# An antibody against the strands of ATP synthase subunit epsilon

Let us begin with a phenylalanine. It lies on a strand of our target, the F0F1 ATP synthase epsilon subunit from an Alphaproteobacteria bacterium, where it forms a hydrophobic patch with a methionine and a leucine.

Here is the target: MTKLQFELVSPEGSVLSAQVDSVRVPSSEGEFGALARHSPLMAIIATARDADSPVILEVSNDGTISQYQIEGGFVDVTPLSVSVLATQITKL

And here is our starting antibody Fv: VH: EVQLQQSGPELVKPGASVKMSCKASGYILAIKPMHWVKQKPGQGLEWIGYIFAFFDTIKYNEKFKGKATLTSDKSSSTAYMELSSLASEDSAVYYCARAMFGFTMDYWGQGTLVTVSA VL: NIMMTQSPSSLAVSAGEKVTMSCKSSQSLFDSKNNYYLLAWYQQKPGQSPKLLIYWASIRQSGVPDRFTGSGSGTDFTLTISSVQAEDLAVYYCHQDYSGHTFGGGTKLEIK

Predicted starting complex, target first:
């Protein structure tokens, strides 16, 4: 089983840098999951359309799911890595 | 394929300034920090600073504040470093390096040799 | 400011021998948020740019041979080359990014 290199970054620095199983990314075109060997992809992180629809990033590792509310971001996916940059990040 | 191509060697006089470039390809320059590192001939590595264009963040080693100025141009995918008030101690090879994984430097340019000669 | 001290400053070994070199930091490099150490090892062969070997103290960068092993914890870190080859002639630098950025002074490896 191949882990995915994942980096979650804010203006203040790295919020999470870890090897993980998968990441579920809310993009402007819809939500997608990233696993190791995912095709290259660059996308803008979704913008909440109203207060009741927060933008949530999910990170899955060893059966544990971590959730982050994010604002104003960009995702870059390579076959072995995912980088998410966001202006506001709150671990839920 | 990620590549960092640096500008050619510079021979400059004391007191002058020099601006060198680091052209990035194979990724979006703005979304990764770009570090600059100094190495005097036969000596070790010294961190100068980084620029993180996506967040408009620039950080300097205190030793290089006022000596080095970091900028970038997203449209040409090029990072720049300018060194001012050059002196003999500024003669060195200067590397650019891309950050990843907690700001670890995973790809390095070939270096730009600066020689300050009276 | 975090000081990084490498030892020895240089050493020479025969091909096939095991080599161990040390890097010590003036304070812990442990990132409790992510549960790893913010310590990297770089190799610089003569006339070349540095090359990343190990990050997070023990993870090999893609393409780095298995003979290179990073280990250690807290403030004490080790790079081990299990069977040195001629192409391993280089200076090896440790680097911390826990607070600012600091390189060690380097360990020069020569092959007898």

The prefixes H: and L: mark the heavy and light chains, and target residues have none. Numbering runs sequentially along each chain. Every structure and outcome here reflects how a prediction model sees the interface, rather than a laboratory measurement.

Our phenylalanine is F74, and H:I28, H:I31 and H:F54 gather around it. Elsewhere, CDR-H3 hydrogen-bonds to E7, while CDR-L1 follows the strand from S14 to S17. We compare each trial with the working design, the best we have so far.

## Trial 1: H:K32M/H:G102K

We start with H:K32M/H:G102K, and predicted affinity falls. In CDR-H1, H:K32 has a hydrogen bond to S83 that methionine is poorly equipped to replace; in CDR-H3, H:G102 has a backbone hydrogen bond to E7. The variant cannot be placed reliably, so either substitution could be responsible. We keep the starting design.

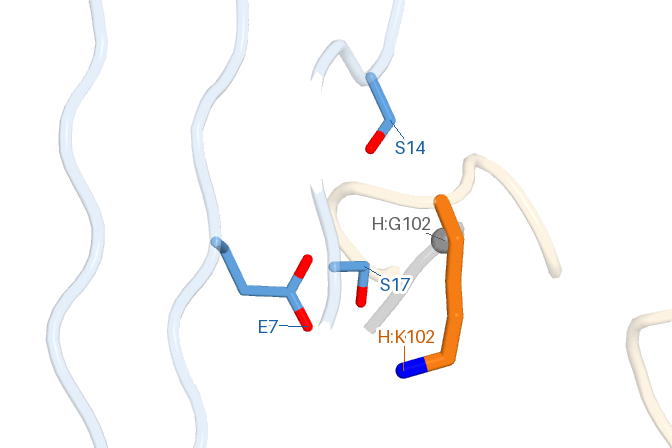
H:G102K, with the old residue gray, the new one orange, and target residues E7, S14 and S17 blue. In every panel, a dashed line is a polar contact in that particular model; the discussion ignores those that don't recur across predictions.

## Trial 2: H:M100F/H:F101L/H:G102R

With H:M100F/H:F101L/H:G102R in CDR-H3, predicted binding is stronger. Where H:M100 only grazes E7, the new phenylalanine rests against Q5. H:L101 shifts its position's packing from Q5 to E7, and the backbone hydrogen bonds to E7 survive. The loop may fit the strand better this way, though we cannot divide the credit. All three substitutions enter the working design.

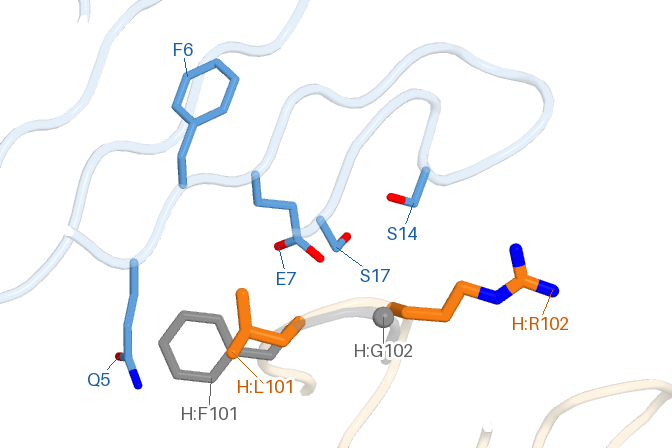
H:F101L/H:G102R beside target residues Q5, F6, E7, S14 and S17.

## Trial 3: L:D97N

Next comes L:D97N, which is predicted to be tolerated. It removes a negative charge from CDR-L3, but neither acid nor amide holds a lasting contact with the target. With no gain, the aspartate stays.

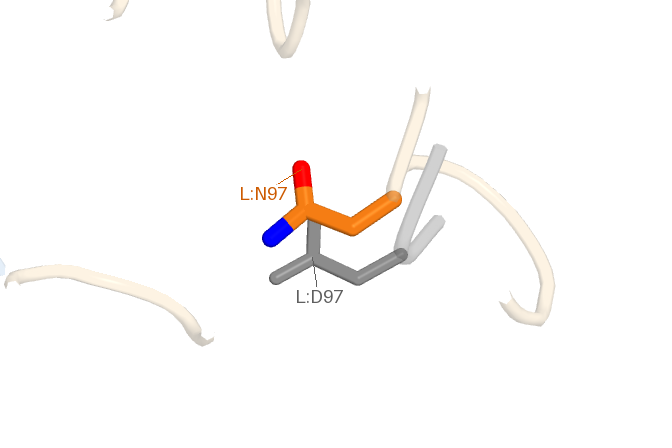
L:D97N, with no target residue near enough to draw.

## Trial 4: H:I28V/H:F54Y/L:N34S

The combination H:I28V/H:F54Y/L:N34S is predicted to be damaging. In the working design, H:I28 leans on M42 and F74, H:F54 covers F74 and L85, and L:N34 skims V15 through S17. Shortening one hydrophobic side chain and adding a hydroxyl to another may spoil the fit around F74, but we have no trustworthy pose to check. We set it aside.

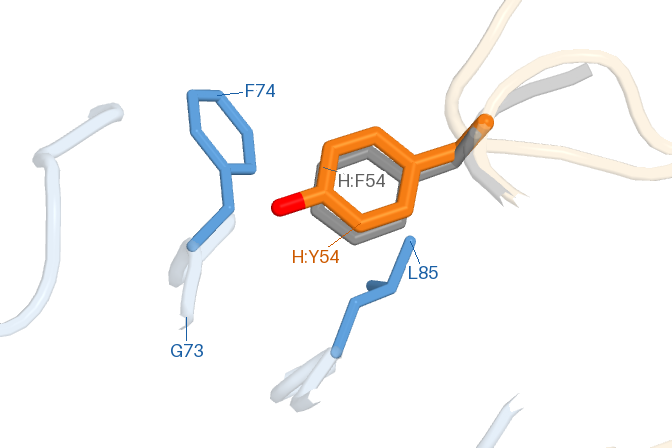
H:F54Y near target residues G73, F74 and L85.

## Trial 5: H:F54Y/H:R102P

For H:F54Y/H:R102P, predicted binding is weaker. Tyrosine again brings a polar group toward F74 and L85. Proline restricts the backbone and lacks an amide hydrogen, which could disrupt the backbone bond between H:R102 and E7. Both explanations are inferences, since the variant's placement is uncertain, and we take neither substitution.

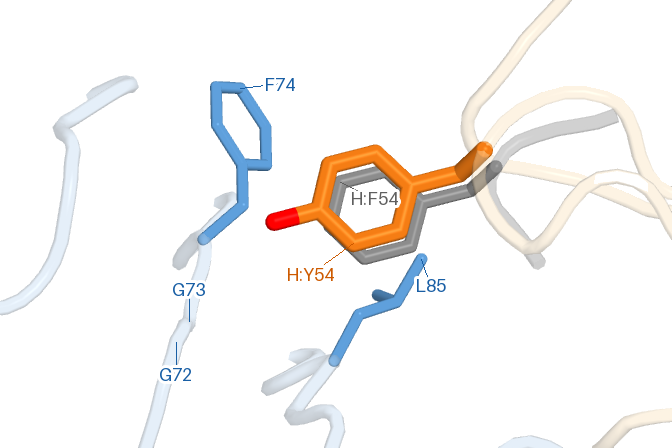
H:F54Y with target residues G72, G73, F74 and L85.

## Trial 6: H:F54I/H:L101M

Now take H:F54I/H:L101M: predicted affinity falls sharply. CDR-H2 loses the flat ring that lies against F74 and L85, and a more flexible methionine replaces the leucine touching E7. Both newcomers are hydrophobic, so shape probably matters too, although no dependable pose shows their contacts. The working design stands.

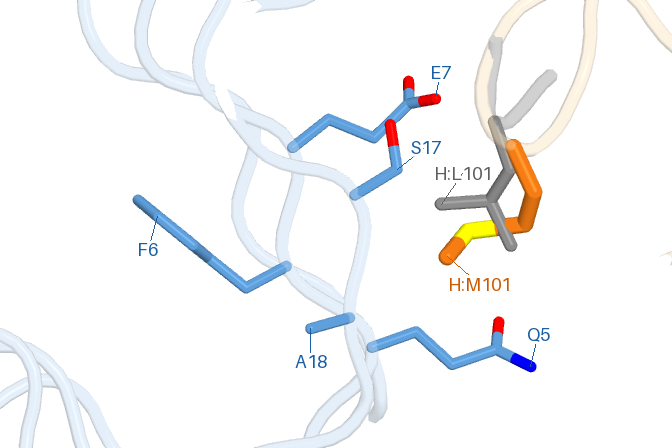
H:L101M among target residues Q5, F6, E7, S17 and A18.

## Trial 7: H:F52L/H:R102N/L:N34H

Together, H:F52L/H:R102N/L:N34H are predicted to be advantageous. In CDR-L1, a marginal asparagine becomes a histidine that hydrogen-bonds to S14 and lies along S14, L16 and S17. A polar ring plausibly suits that mixed surface. H:N102 preserves the backbone bond to E7, while H:L52 loses V9 and scarcely reaches L85. We carry all three forward, without assuming that each helps.

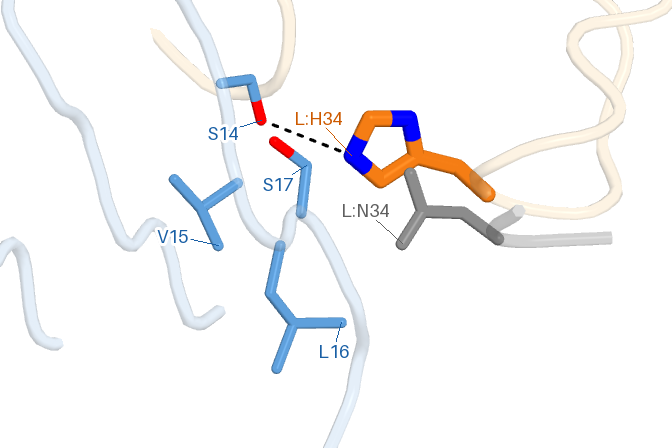
L:N34H alongside target residues S14, V15, L16 and S17.

## Trial 8: H:K32N/H:F54L/L:Y36H

With H:K32N/H:F54L/L:Y36H, predicted binding is much weaker. The original residues serve different parts of the site: H:K32 bonds to S83, H:F54 meets G73, F74 and L85, and L:Y36 bonds to the S17 backbone. Each replacement is smaller and may lack the reach, but the modelled arrangement is too uncertain to tell. None is kept.

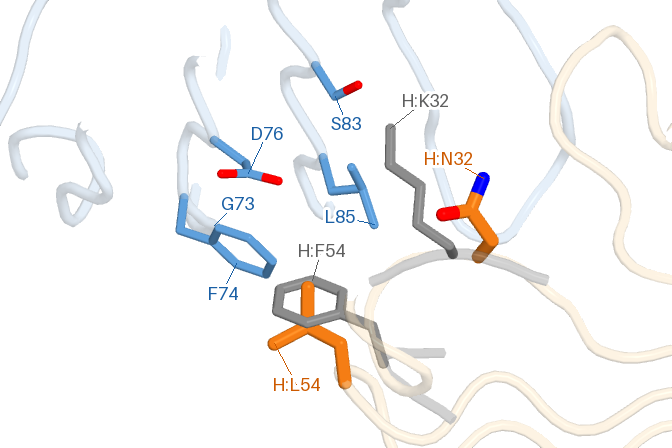
H:F54L/H:K32N with target residues G73, F74, D76, S83 and L85.

## Trial 9: H:L52F/L:D97N

When we come to H:L52F/L:D97N, predicted affinity rises. The restored CDR-H2 phenylalanine again settles against V9 and L85, and L:H34 gains a hydrogen bond to the S14 backbone. L:N97 still makes no stable contact and was neutral alone in an earlier design, so the ring's hydrophobic packing is the likelier cause. Both substitutions join the working design.

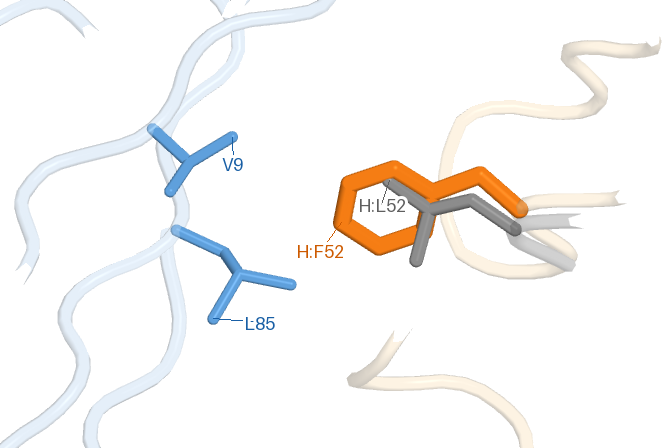
H:L52F next to target residues V9 and L85.

## Trial 10: H:I31Y/L:Y36H

The pair H:I31Y/L:Y36H is predicted to be severely damaging. H:Y31 keeps F74 and L85 but trades D76 for M42. L:H36 retains the hydrogen bond to the S17 backbone while losing the tyrosine's packing there, and L:H34 adds a bond to the L16 backbone. These modest shifts do not readily explain so large a drop. We discard the pair.

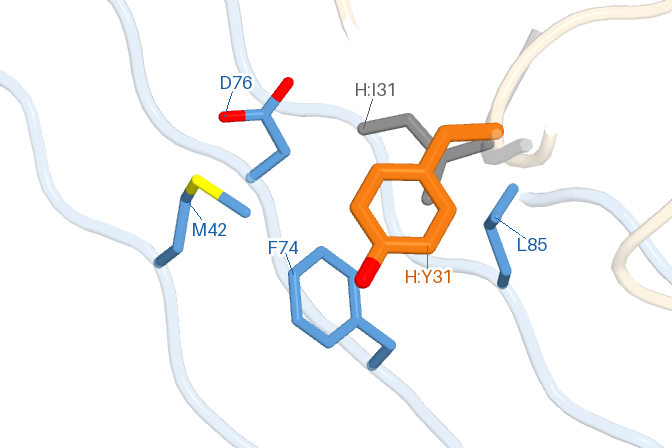
H:I31Y amid target residues M42, F74, D76 and L85.

## Trial 11: L:I59D

On its own, L:I59D makes predicted affinity fall. This CDR-L2 isoleucine just brushes Q19, and the aspartate finds no consistent partner. Elsewhere, H:K32 loses its hydrogen bond to S83, and L:H34 its bond to the S14 backbone. In this design, then, a peripheral change may unsettle the wider interface. Isoleucine stays.

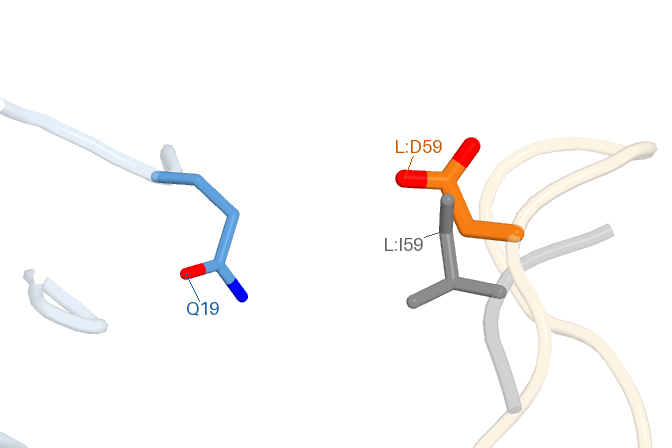
L:I59D and target residue Q19.

## Trial 12: H:L101Y/L:H34G

After H:L101Y/L:H34G, predicted binding is far weaker. The tyrosine touches Q5 but gives up the leucine's contact with E7. Glycine, having no side chain, loses the histidine's bonds to S14 and most of its packing. H:K32 and L:K33 also lose hydrogen bonds, and a new contact between H:F103 and V9 apparently cannot compensate. We keep neither substitution.

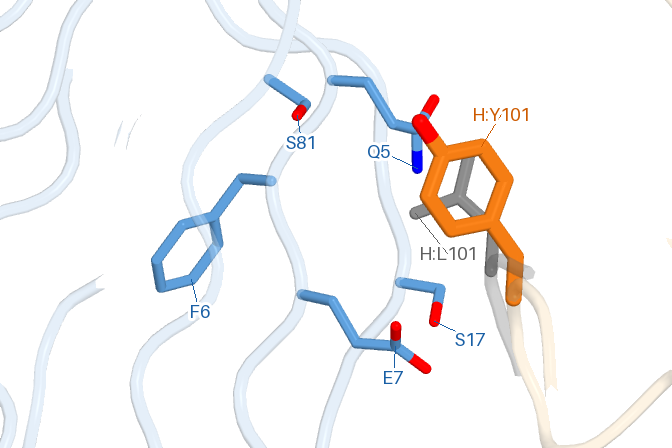
H:L101Y with target residues Q5, F6, E7, S17 and S81.

## Trial 13: H:A99G

The single substitution H:A99G is predicted to be advantageous. Neither residue steadily touches the target, and L:H34 even loses its bond to the S14 backbone, so the contacts do not explain the gain. Perhaps glycine lets CDR-H3 adopt a more comfortable conformation. It becomes part of the working design.

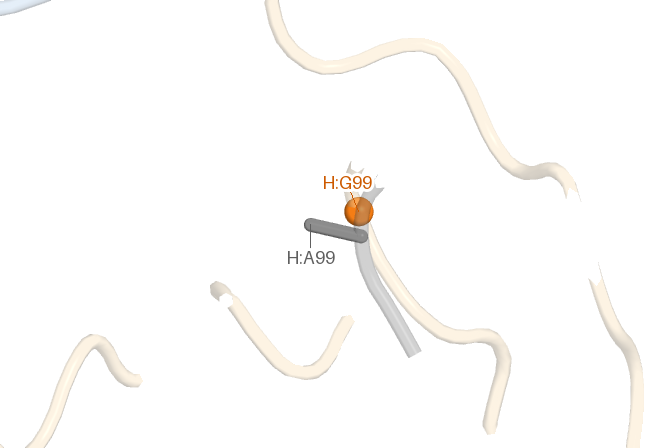
H:A99G, with no target residue within drawing distance.

## Trial 14: L:Y37N

With L:Y37N, predicted affinity is essentially unchanged. Although its neighbour L:Y36 engages S17, this CDR-L1 position has no persistent target contact as either tyrosine or asparagine. We leave the tyrosine in place.

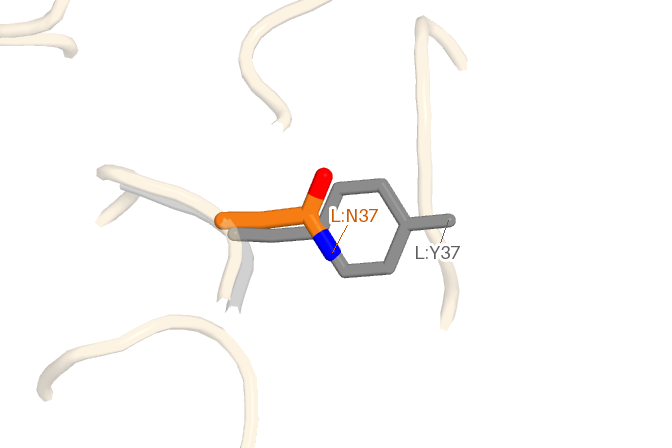
L:Y37N, with no target residue close enough to appear.

## Trial 15: H:F103M/H:T104I/L:Y37N

The set H:F103M/H:T104I/L:Y37N is predicted to be tolerated. Methionine gives up the contact between H:F103 and G13, suggesting that it is dispensable, and the other two positions remain unengaged. Nearby, H:N102 moves its packing from S17 to S14. With no clear benefit, the working design remains as it is.

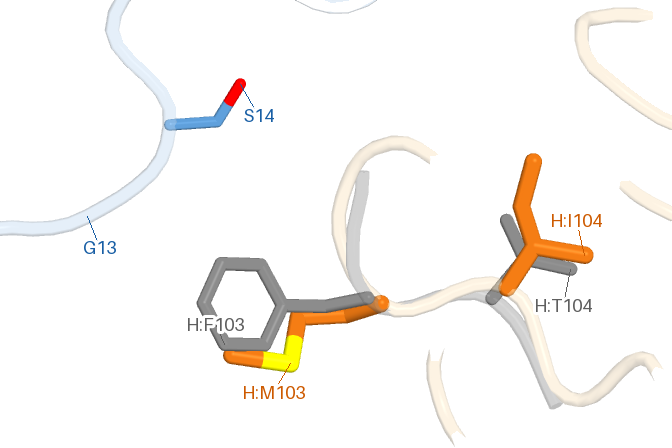
H:F103M/H:T104I near target residues G13 and S14.

## Trial 16: H:F103M/H:T104I/L:I59D

For H:F103M/H:T104I/L:I59D, predicted binding stays about the same. CDR-H3 repeats the contact changes we have just seen, but now L:D59 hydrogen-bonds to Q19, and L:Q61 to Q5. These bonds may explain why an aspartate that was damaging in trial 11 is tolerated in this setting. We adopt none of the three.

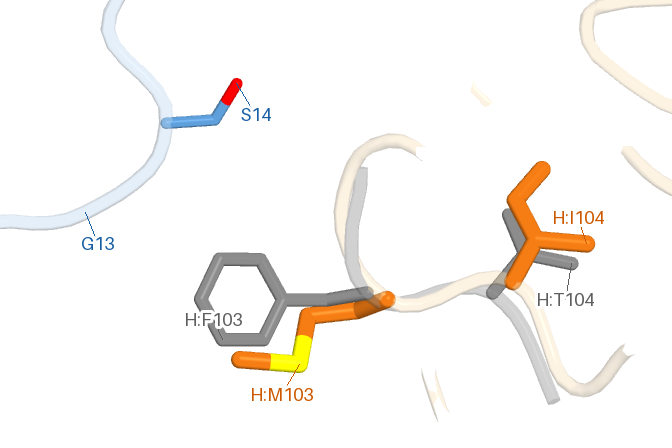
H:F103M/H:T104I in this variant, with target residues G13 and S14.

## What this target wants

Our best design is the one from trial 13, carrying H:A99G/H:M100F/H:F101L/H:G102N and L:N34H/L:D97N relative to the start. Its predicted binding is far stronger than the starting antibody's, and confidence in its modelled interface is moderate.

Here is its sequence: VH: EVQLQQSGPELVKPGASVKMSCKASGYILAIKPMHWVKQKPGQGLEWIGYIFAFFDTIKYNEKFKGKATLTSDKSSSTAYMELSSLASEDSAVYYCARGFLNFTMDYWGQGTLVTVSA VL: NIMMTQSPSSLAVSAGEKVTMSCKSSQSLFDSKHNYYLLAWYQQKPGQSPKLLIYWASIRQSGVPDRFTGSGSGTDFTLTISSVQAEDLAVYYCHQNYSGHTFGGGTKLEIK

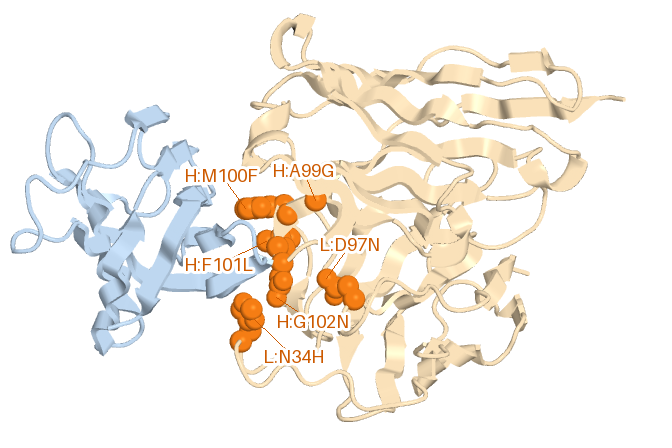
The whole final complex, with the target pale blue, the binder pale orange, and side chains that differ from the start as orange spheres.

So what do the predictions favor? First, hydrophobic cover for F74, L85 and their neighbours: isoleucines H:I28 and H:I31, and aromatic rings at H:F52, H:F54 and H:F55. Beside them, the long, polar H:K32 reaches S83.

Second, they favor a CDR-H3 that makes backbone hydrogen bonds to E7 through H:L101 and H:N102, with H:F100 lying against Q5, E7 and S81, and a glycine just before it at H:G99.

Third, they favor rings along the strand from S14 to A18. L:H34 and L:Y36 combine packing with hydrogen bonds, supported by L:W56 and L:K33, while L:Y55 bonds to Q5.

The predictions leave some freedom at H:F103, H:T104 and L:Y37. They discourage replacing H:F54, H:K32 or L:Y36, enlarging H:I31, reducing L:H34 to glycine, or putting proline where H:N102 sits. Those warnings all come from combined substitutions, so hold each one loosely. The pattern they favor overall is close hydrophobic packing around F74 and L85, with hydrogen bonds preserved along the strands.